# Design review: a nanobody against glutaredoxin

Target, glutaredoxin: MADDFLQETPDSTQNRIKNLVEEKPVLLFMKGNKLFPQCGFSNTAVQILESFKIDFETVDVLSDDKIREGVKLYSQWPTIPQLYVAGEFIGGSDIMIEMYQSGELGEMIEKAKADMV

Starting nanobody, numbered sequentially along the chain: QVQLVETGGGLVQPGGSLRLSCTASGFTSSILRMRWVRQAPGKGLEWLSGILVINGRTTYADSVKGRFTISRDNAKNTLYLQMNSLQPDDTAVYFCAALARLGEGTDDYEYSMSYWGQGTQVTVSS

Predicted complex (target, then binder):
Amino acid sequence: MADDFLQETPDSTQNRIKNLVEEKPVLLFMKGNKLFPQCGFSNTAVQILESFKIDFETVDVLSDDKIREGVKLYSQWPTIPQLYVAGEFIGGSDIMIEMYQSGELGEMIEKAKADMV
Amino acid sequence: QVQLVETGGGLVQPGGSLRLSCTASGFTSSILRMRWVRQAPGKGLEWLSGILVINGRTTYADSVKGRFTISRDNAKNTLYLQMNSLQPDDTAVYFCAALARLGEGTDDYEYSMSYWGQGTQVTVSS
């Protein structure tokens, strides 16, 4: 039982993150959850995604420090939230705002939904 | 002084090709994303393509996918848009835009600023 804690390595955390982003068409790493975002940037990201009236998945990094630090290494992006669409890192809150305002994010999400098998 | 300068616009016949360039200068902080946006006469801004600098990931609007190709030369800090199969409704002013990080903080701190070039005119005349 104690050995399970000692086996969580940066490489195994990277594999967990890879599996999460590849499994879910639209995935948001955030502080808190959809109902109770725990920071303004995560709240903004949730509001943007909810405006598309789609299902998306979230991962609360406050509940898993290994994921919180590991996702920064995975994307080479230093902040939370982080959006992934079809397994690809898209950006944080400022990039989401820019892409939302331009219409780019909506088109990307519609393509990702259409590609679901 | 932060500056984006577009070049390569001009007059082209339908079916023709043009390559736009956008040279970024004066940035003291990281450029996060660059993109091409156009504005046709009497219309709003239309995003065309973007590139995320850290990993090179590109995106395209459906209206240009397959005809336009975005690329970036990191060493020259220059963004390109190769435009093929141009049609009259591609006539617009084409803008380069960059999103640059303003500051660093904890992992809940994210500040950036959008910068725009003055645009270059592309005219596709039948």

All structures and effects on binding described here were computed, and none was measured experimentally.

## 1. p.Asp107Pro

The CDR3 mutation p.Asp107Pro was predicted to be affinity-reducing. Binder Asp107 had formed salt bridges with target Lys31, Arg68 and Lys72, and a backbone-to-backbone hydrogen bond with target Ile80. Proline has neither a charge nor a backbone NH, which may explain why the variant could not be placed reliably. The starting design remained the current lead.

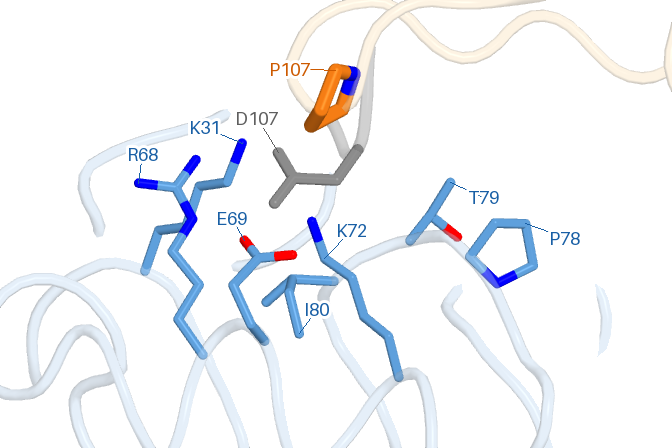
Binder p.Asp107Pro, with the old side chain in gray, the new in orange, and target residues including Lys31, Arg68, Lys72 and Ile80 in blue. These views use one predicted model apiece and draw its polar contacts as dashes; only those that persist from model to model count as bonds in the text.

## 2. p.Leu32Tyr and p.Ile54Arg

Following p.Leu32Tyr in CDR1 and p.Ile54Arg in CDR2, predicted binding was reduced. Binder Leu32 had rested against target Trp77, and binder Ile54 against target Gln76. Larger, more polar side chains may have suited this target loop poorly, but the modelled complex was uncertain and neither mutation could be blamed individually. Both were dropped.

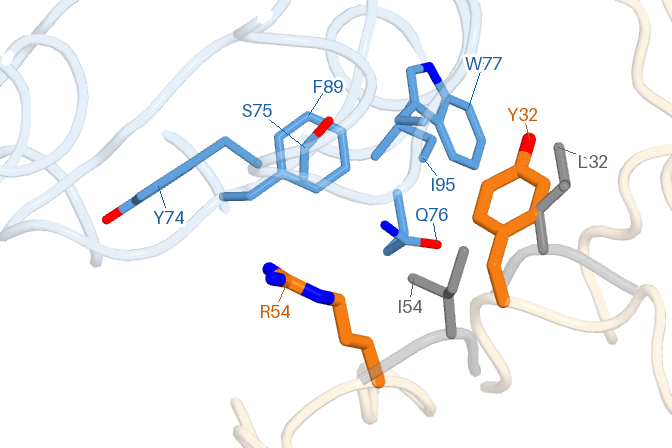
Binder p.Leu32Tyr and p.Ile54Arg with target Gln76, Trp77, Phe89 and Ile95.

## 3. p.Arg35Gln and p.Asn55Thr

As far as predicted binding went, p.Arg35Gln in CDR1 with p.Asn55Thr in CDR2 was detrimental. Binder Arg35 had made a salt bridge with target Glu98, whereas binder Asn55 only grazed target Phe89. The lost charge seemed the likelier cause, although the paired mutations and an unresolved binding mode left that open. Neither was kept.

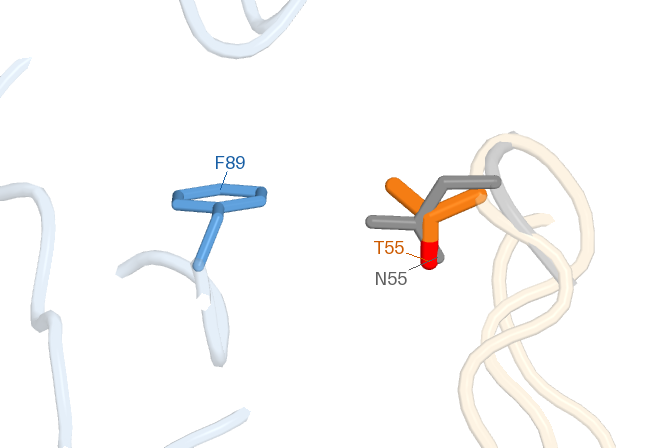
Binder p.Asn55Thr near target Phe89, overlaid on the earlier design's pose.

## 4. p.Ser112Gln

The computed effect of p.Ser112Gln on binding, judged against the current lead, was a reduction. In CDR3, Ser112 had hydrogen-bonded to target Asp94 through both backbone and side chain. Glutamine can also donate hydrogen bonds but was perhaps too long for so close an approach. No dependable complex emerged, and serine stayed.

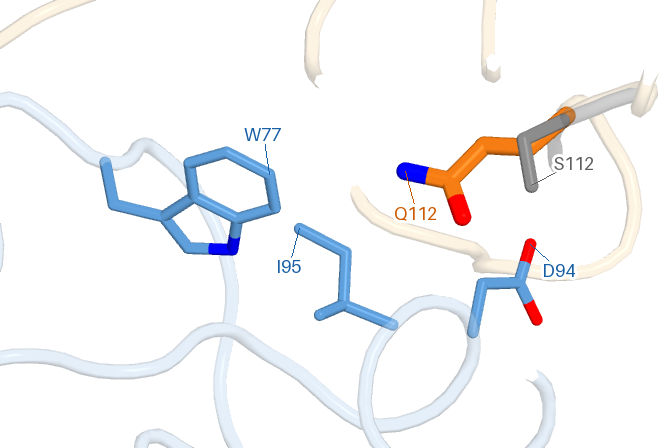
Binder p.Ser112Gln on the earlier design's pose, with target Trp77, Asp94 and Ile95.

## 5. p.Leu32Trp and p.Asp107Glu

Here p.Leu32Trp with p.Asp107Glu raised predicted binding, and the variant became the current lead. Binder Trp32 lay against target Trp77, as leucine had. Binder Glu107 preserved the salt bridges and backbone bond of aspartate, still near the like-charged target Glu69, and added packing against target Lys31. Its extra methylene may have improved its reach into this basic patch, but this variant alone could not apportion credit. Elsewhere, binder Glu110 gained contact with target Thr79, while binder Arg101 lost its packing against target Pro78.

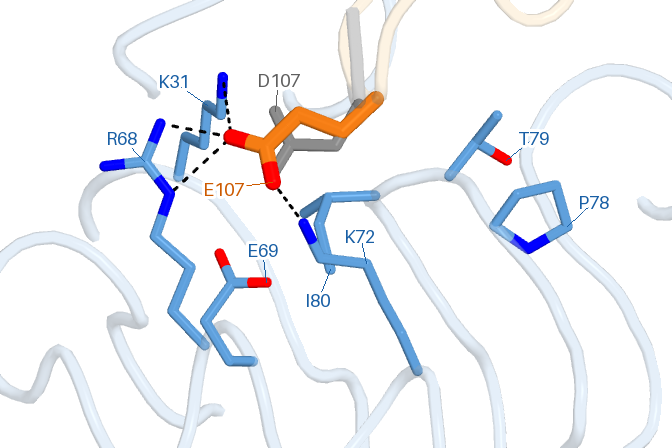
Binder p.Asp107Glu with target Lys31, Arg68, Glu69, Lys72 and Ile80.

## 6. p.Asp108Trp

The prediction for p.Asp108Trp in CDR3 was strongly affinity-reducing. Binder Asp108 had paired with the charge of target Lys31. A bulky, neutral indole cannot replace that salt bridge and may also have crowded the loop. The variant had no reliable placement and was set aside.

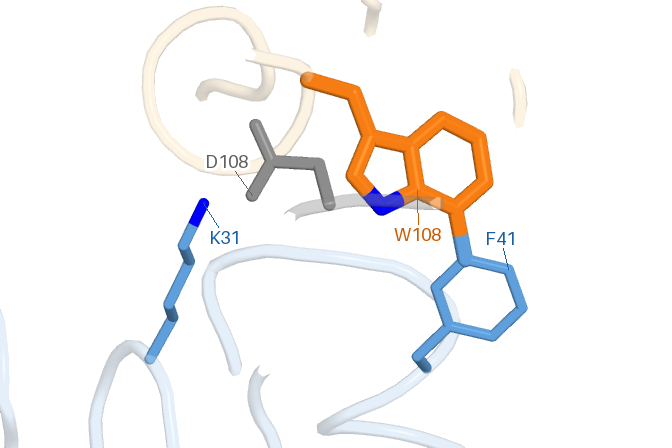
Binder p.Asp108Trp with target Lys31 and Phe41.

## 7. p.Arg57Leu

Following p.Arg57Leu in CDR2, modelled binding was enhanced, and the mutation joined the current lead. Binder Arg57 had both packed against and formed a salt bridge with Glu88, on a target strand. Leucine retained only the packing, so the contacts did not explain the gain. Possibly the salt bridge had barely repaid the cost of desolvating and ordering a flexible arginine.

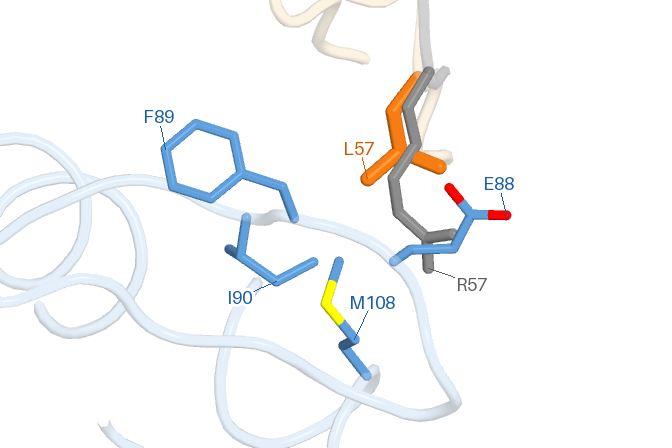
Binder p.Arg57Leu with target Glu88, Phe89, Ile90 and Met108.

## 8. p.Arg35Ser

For predicted binding, p.Arg35Ser was highly detrimental. Serine is short and uncharged, and probably could replace neither the packing nor the salt bridge of binder Arg35 with Glu98 on a target helix. Although the resulting structure was uncertain, this single mutation tied the loss to position 35. Arginine was retained.

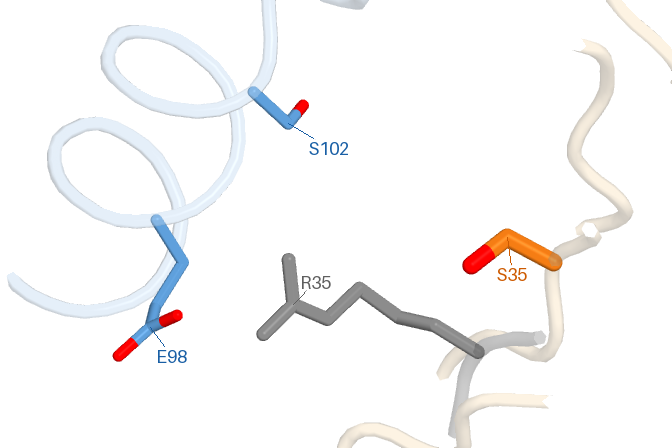
Binder p.Arg35Ser with target Glu98 and Ser102.

## 9. p.Arg35Val and p.Glu110His

The effect of p.Arg35Val with p.Glu110His, relative to the current lead, was a large reduction in computed binding. Valine removed the charge facing target Glu98. In CDR3, Glu110 had nestled against target Phe41, Thr79, Gly92 and Ser93, hydrogen-bonding to Thr79 and the Ser93 backbone, an arrangement a histidine ring might not reproduce. Either loss could have accounted for the poorly defined complex, and neither mutation advanced.

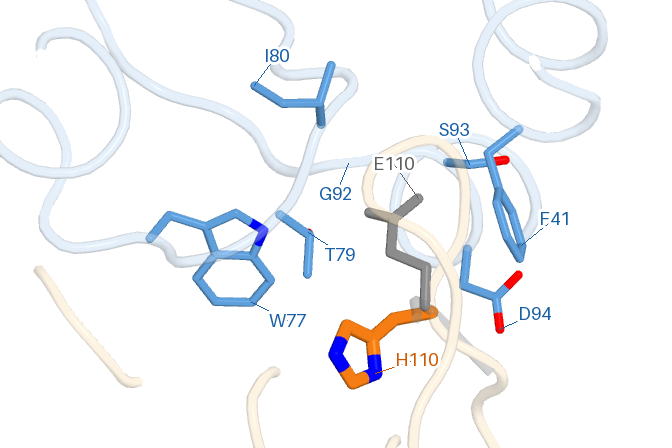
Binder p.Glu110His on the earlier design's pose, with target Phe41, Thr79, Gly92 and Ser93.

## 10. p.Arg35Lys and p.Glu107Gln

Here p.Arg35Lys with p.Glu107Gln sharply lowered predicted binding. Lysine kept a positive charge for target Glu98 but lacked arginine's branched hydrogen-bonding group. Glutamine kept the shape of binder Glu107 without its attraction to target Lys31, Arg68 and Lys72. The two effects could not be separated, no trustworthy structure resulted, and the pair was discarded.

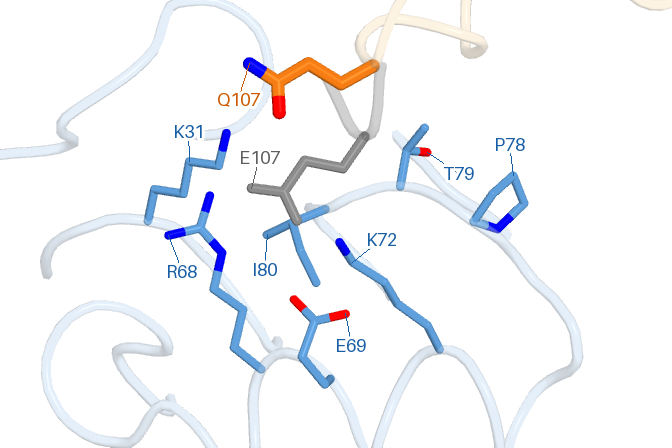
Binder p.Glu107Gln with target Lys31, Arg68, Lys72 and Ile80.

## 11. p.Leu52Glu

The CDR2 mutation p.Leu52Glu was modelled as strongly affinity-reducing. Binder Leu52 had covered the hydrophobic target strand residues Phe89 and Ile90. Burying a carboxylate there would probably be costly, consistent with the lack of a convincing bound arrangement. Leucine stayed.

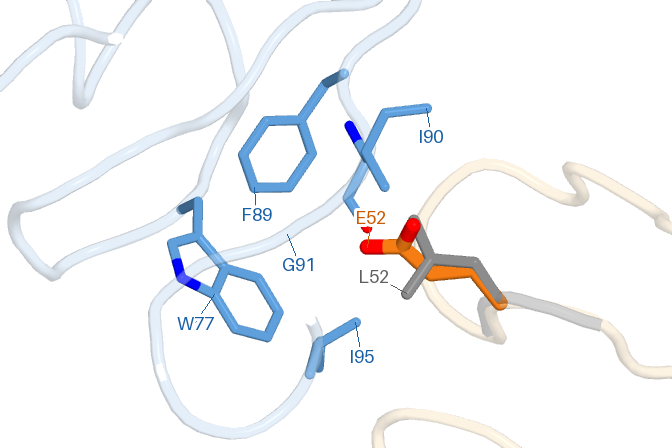
Binder p.Leu52Glu on the earlier design's pose, with target Trp77, Phe89, Ile90 and Ile95.

## 12. p.Arg101Ser and p.Ser112Asn

Following p.Arg101Ser and p.Ser112Asn in CDR3, predicted binding was greatly reduced. Binder Arg101 had only brushed target Pro78 and Thr79, and serine made no lasting contact. Binder Asn112 still hydrogen-bonded to target Asp94 but lost the backbone bond and packing. Packing also shifted elsewhere: binder Glu107 gained it with target Arg68 and Ile80, while binder Trp32, Arg33 and Arg35 lost it with target Ile95, Met99 and Glu98, respectively. This suggested a looser fit of CDR1, attributable to neither mutation alone. Both were dropped.

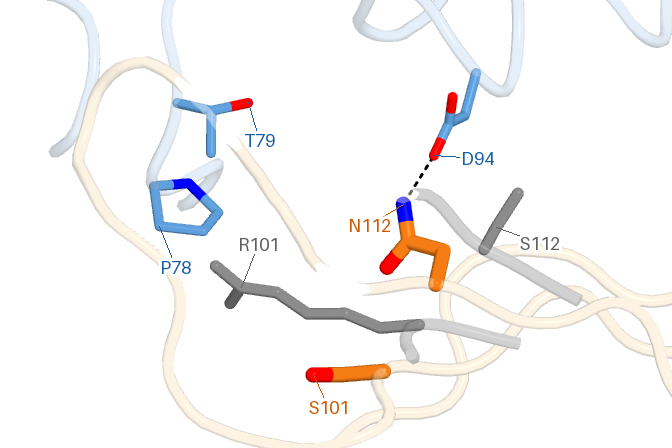
Binder p.Arg101Ser and p.Ser112Asn with target Pro78, Thr79 and Asp94.

## 13. p.Arg33Gly

As far as modelled binding went, p.Arg33Gly was severely detrimental. In CDR1, Arg33 had formed salt bridges with target Glu98 and Glu104 while lying against target Ile95 and Met99. Glycine offers neither charge nor side-chain packing and may also have loosened the loop. The binding mode became uncertain, and the current lead stood.

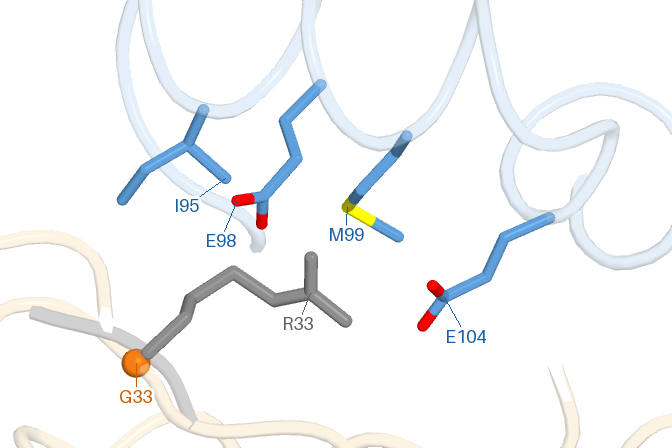
Binder p.Arg33Gly on the earlier design's pose, with target Ile95, Glu98, Met99 and Glu104.

## 14. p.Trp32Gln

The predicted effect of p.Trp32Gln on binding, judged against the current lead, was roughly neutral. Glutamine still met target Trp77 but no longer Ile95, and binder Glu110 lost its packing with target Phe41. The large ring at binder position 32 therefore appeared dispensable, but without a clear gain the mutation was not adopted.

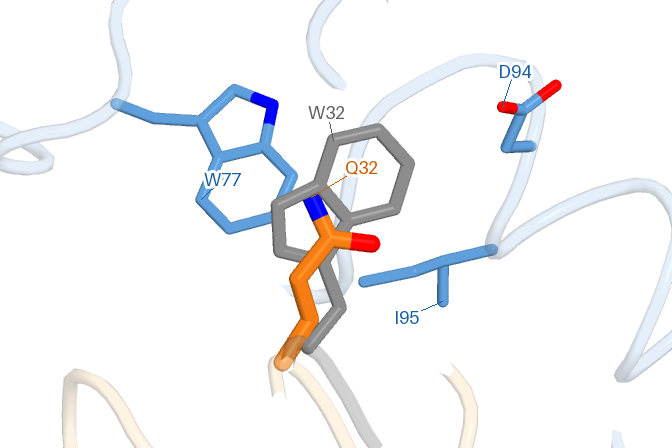
Binder p.Trp32Gln with target Trp77, Asp94 and Ile95.

## 15. p.Ile54Leu

Here p.Ile54Leu lowered computed binding substantially and was rejected. Leucine touched target Gln76 and Phe89 just as isoleucine had, and the only contact lost was between binder Glu110 and target Phe41. The contacts did not explain so large a drop, though the position of the side-chain branch may have mattered.

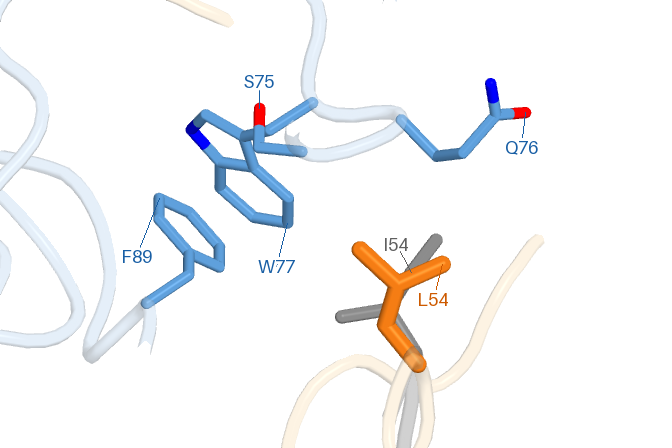
Binder p.Ile54Leu with target Ser75, Gln76, Trp77 and Phe89.

## 16. p.Ile54Thr

The prediction for p.Ile54Thr was strongly affinity-reducing, with no well-defined complex. Threonine branches like isoleucine but offers less nonpolar surface to target Gln76 and Phe89. Together with the leucine result, this suggested that the site favored both the shape and the hydrophobic bulk of isoleucine, which was kept.

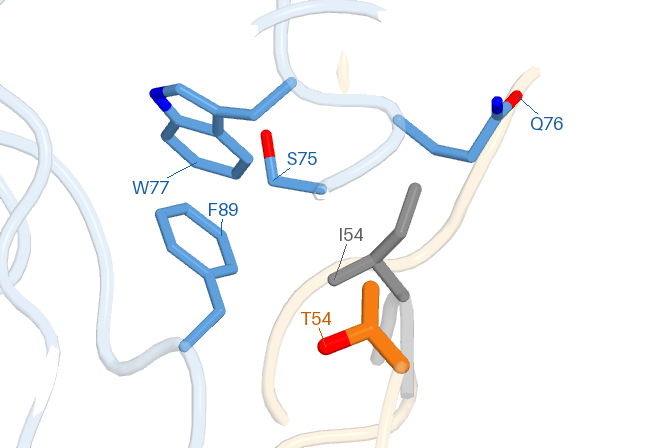
Binder p.Ile54Thr with target Ser75, Gln76, Trp77 and Phe89.

## 17. p.Trp32Leu

Following p.Trp32Leu, predicted binding was enhanced, and this return to the starting residue became the current lead. Leucine kept contact with target Trp77 and gave up Ile95. In CDR3, Arg101 gained a hydrogen bond to target Thr79 and a salt bridge with target Asp94. Binder Leu99 also came to rest against Asp94, while binder Ser112 lost its backbone bond to it. A compact nonpolar residue may have let CDR3 settle in a way that tryptophan and glutamine had not. The result also pointed to p.Asp107Glu as the likely source of the gain in variant 5.

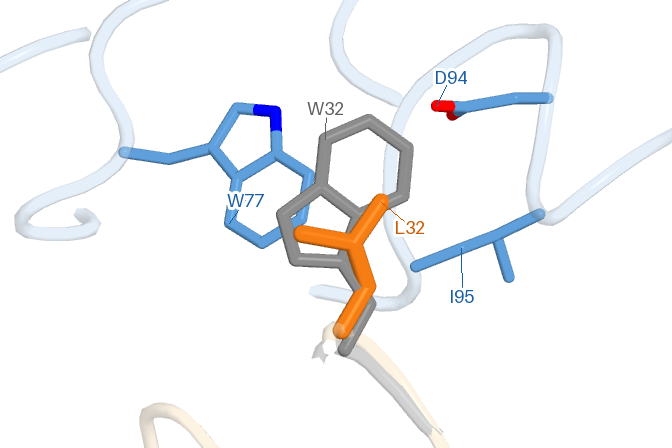
Binder p.Trp32Leu with target Trp77, Asp94 and Ile95.

## 18. p.Gly105Pro

For computed binding, p.Gly105Pro in CDR3 was about neutral and was not carried forward. Proline met target Pro78, where glycine had made no stable contact. Binder framework residues Trp47 and Asp62 gained contacts with target Glu107, as did binder Tyr60 with target Lys111. However, binder Arg101 lost its bonds to target Thr79 and Asp94, and binder Glu110 its packing with target Phe41. The gains and losses apparently cancelled.

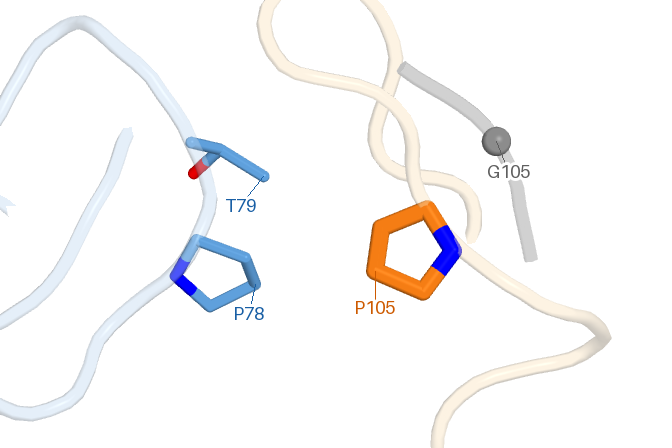
Binder p.Gly105Pro with target Pro78 and Thr79.

## The final design and what the target favored

Variant 17 was the best overall: QVQLVETGGGLVQPGGSLRLSCTASGFTSSILRMRWVRQAPGKGLEWLSGILVINGLTTYADSVKGRFTISRDNAKNTLYLQMNSLQPDDTAVYFCAALARLGEGTEDYEYSMSYWGQGTQVTVSS

It differed from the start by p.Arg57Leu and p.Asp107Glu. Its predicted binding was far better, and its interface was modelled with confidence.

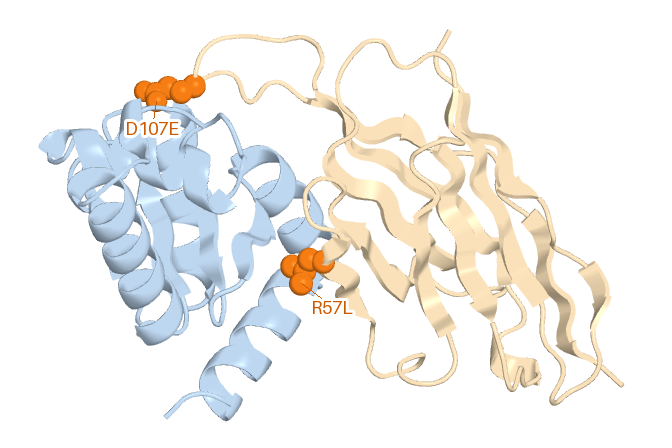
The final complex, with the target in pale blue, the binder in pale orange, and the changed binder side chains Leu57 and Glu107 as orange spheres.

The predictions favored matching charges at two target patches. The basic patch of Lys31, Arg68 and Lys72 suited acidic binder residues, glutamate at 107 and aspartate at 108. The acidic patch of Glu98 and Glu104 suited binder arginines at 33 and 35. Binder Glu110 and a small Ser112 supplied hydrogen bonds around target Thr79, Ser93 and Asp94, joined by binder Arg101, although positions 101 and 110 were never mutated alone.

Along target Gln76, Trp77 and the Glu88 to Ile90 strand, the predictions preferred medium-sized aliphatic binder residues: leucine at 32, 52 and 57, and specifically isoleucine at 54. They disfavored removing the binder's charges at 33, 35, 107 or 108, placing an acid at 52, or lengthening the side chain at 112. Extra bulk at 32 and proline at 105 each added contact with the target without improving predicted binding.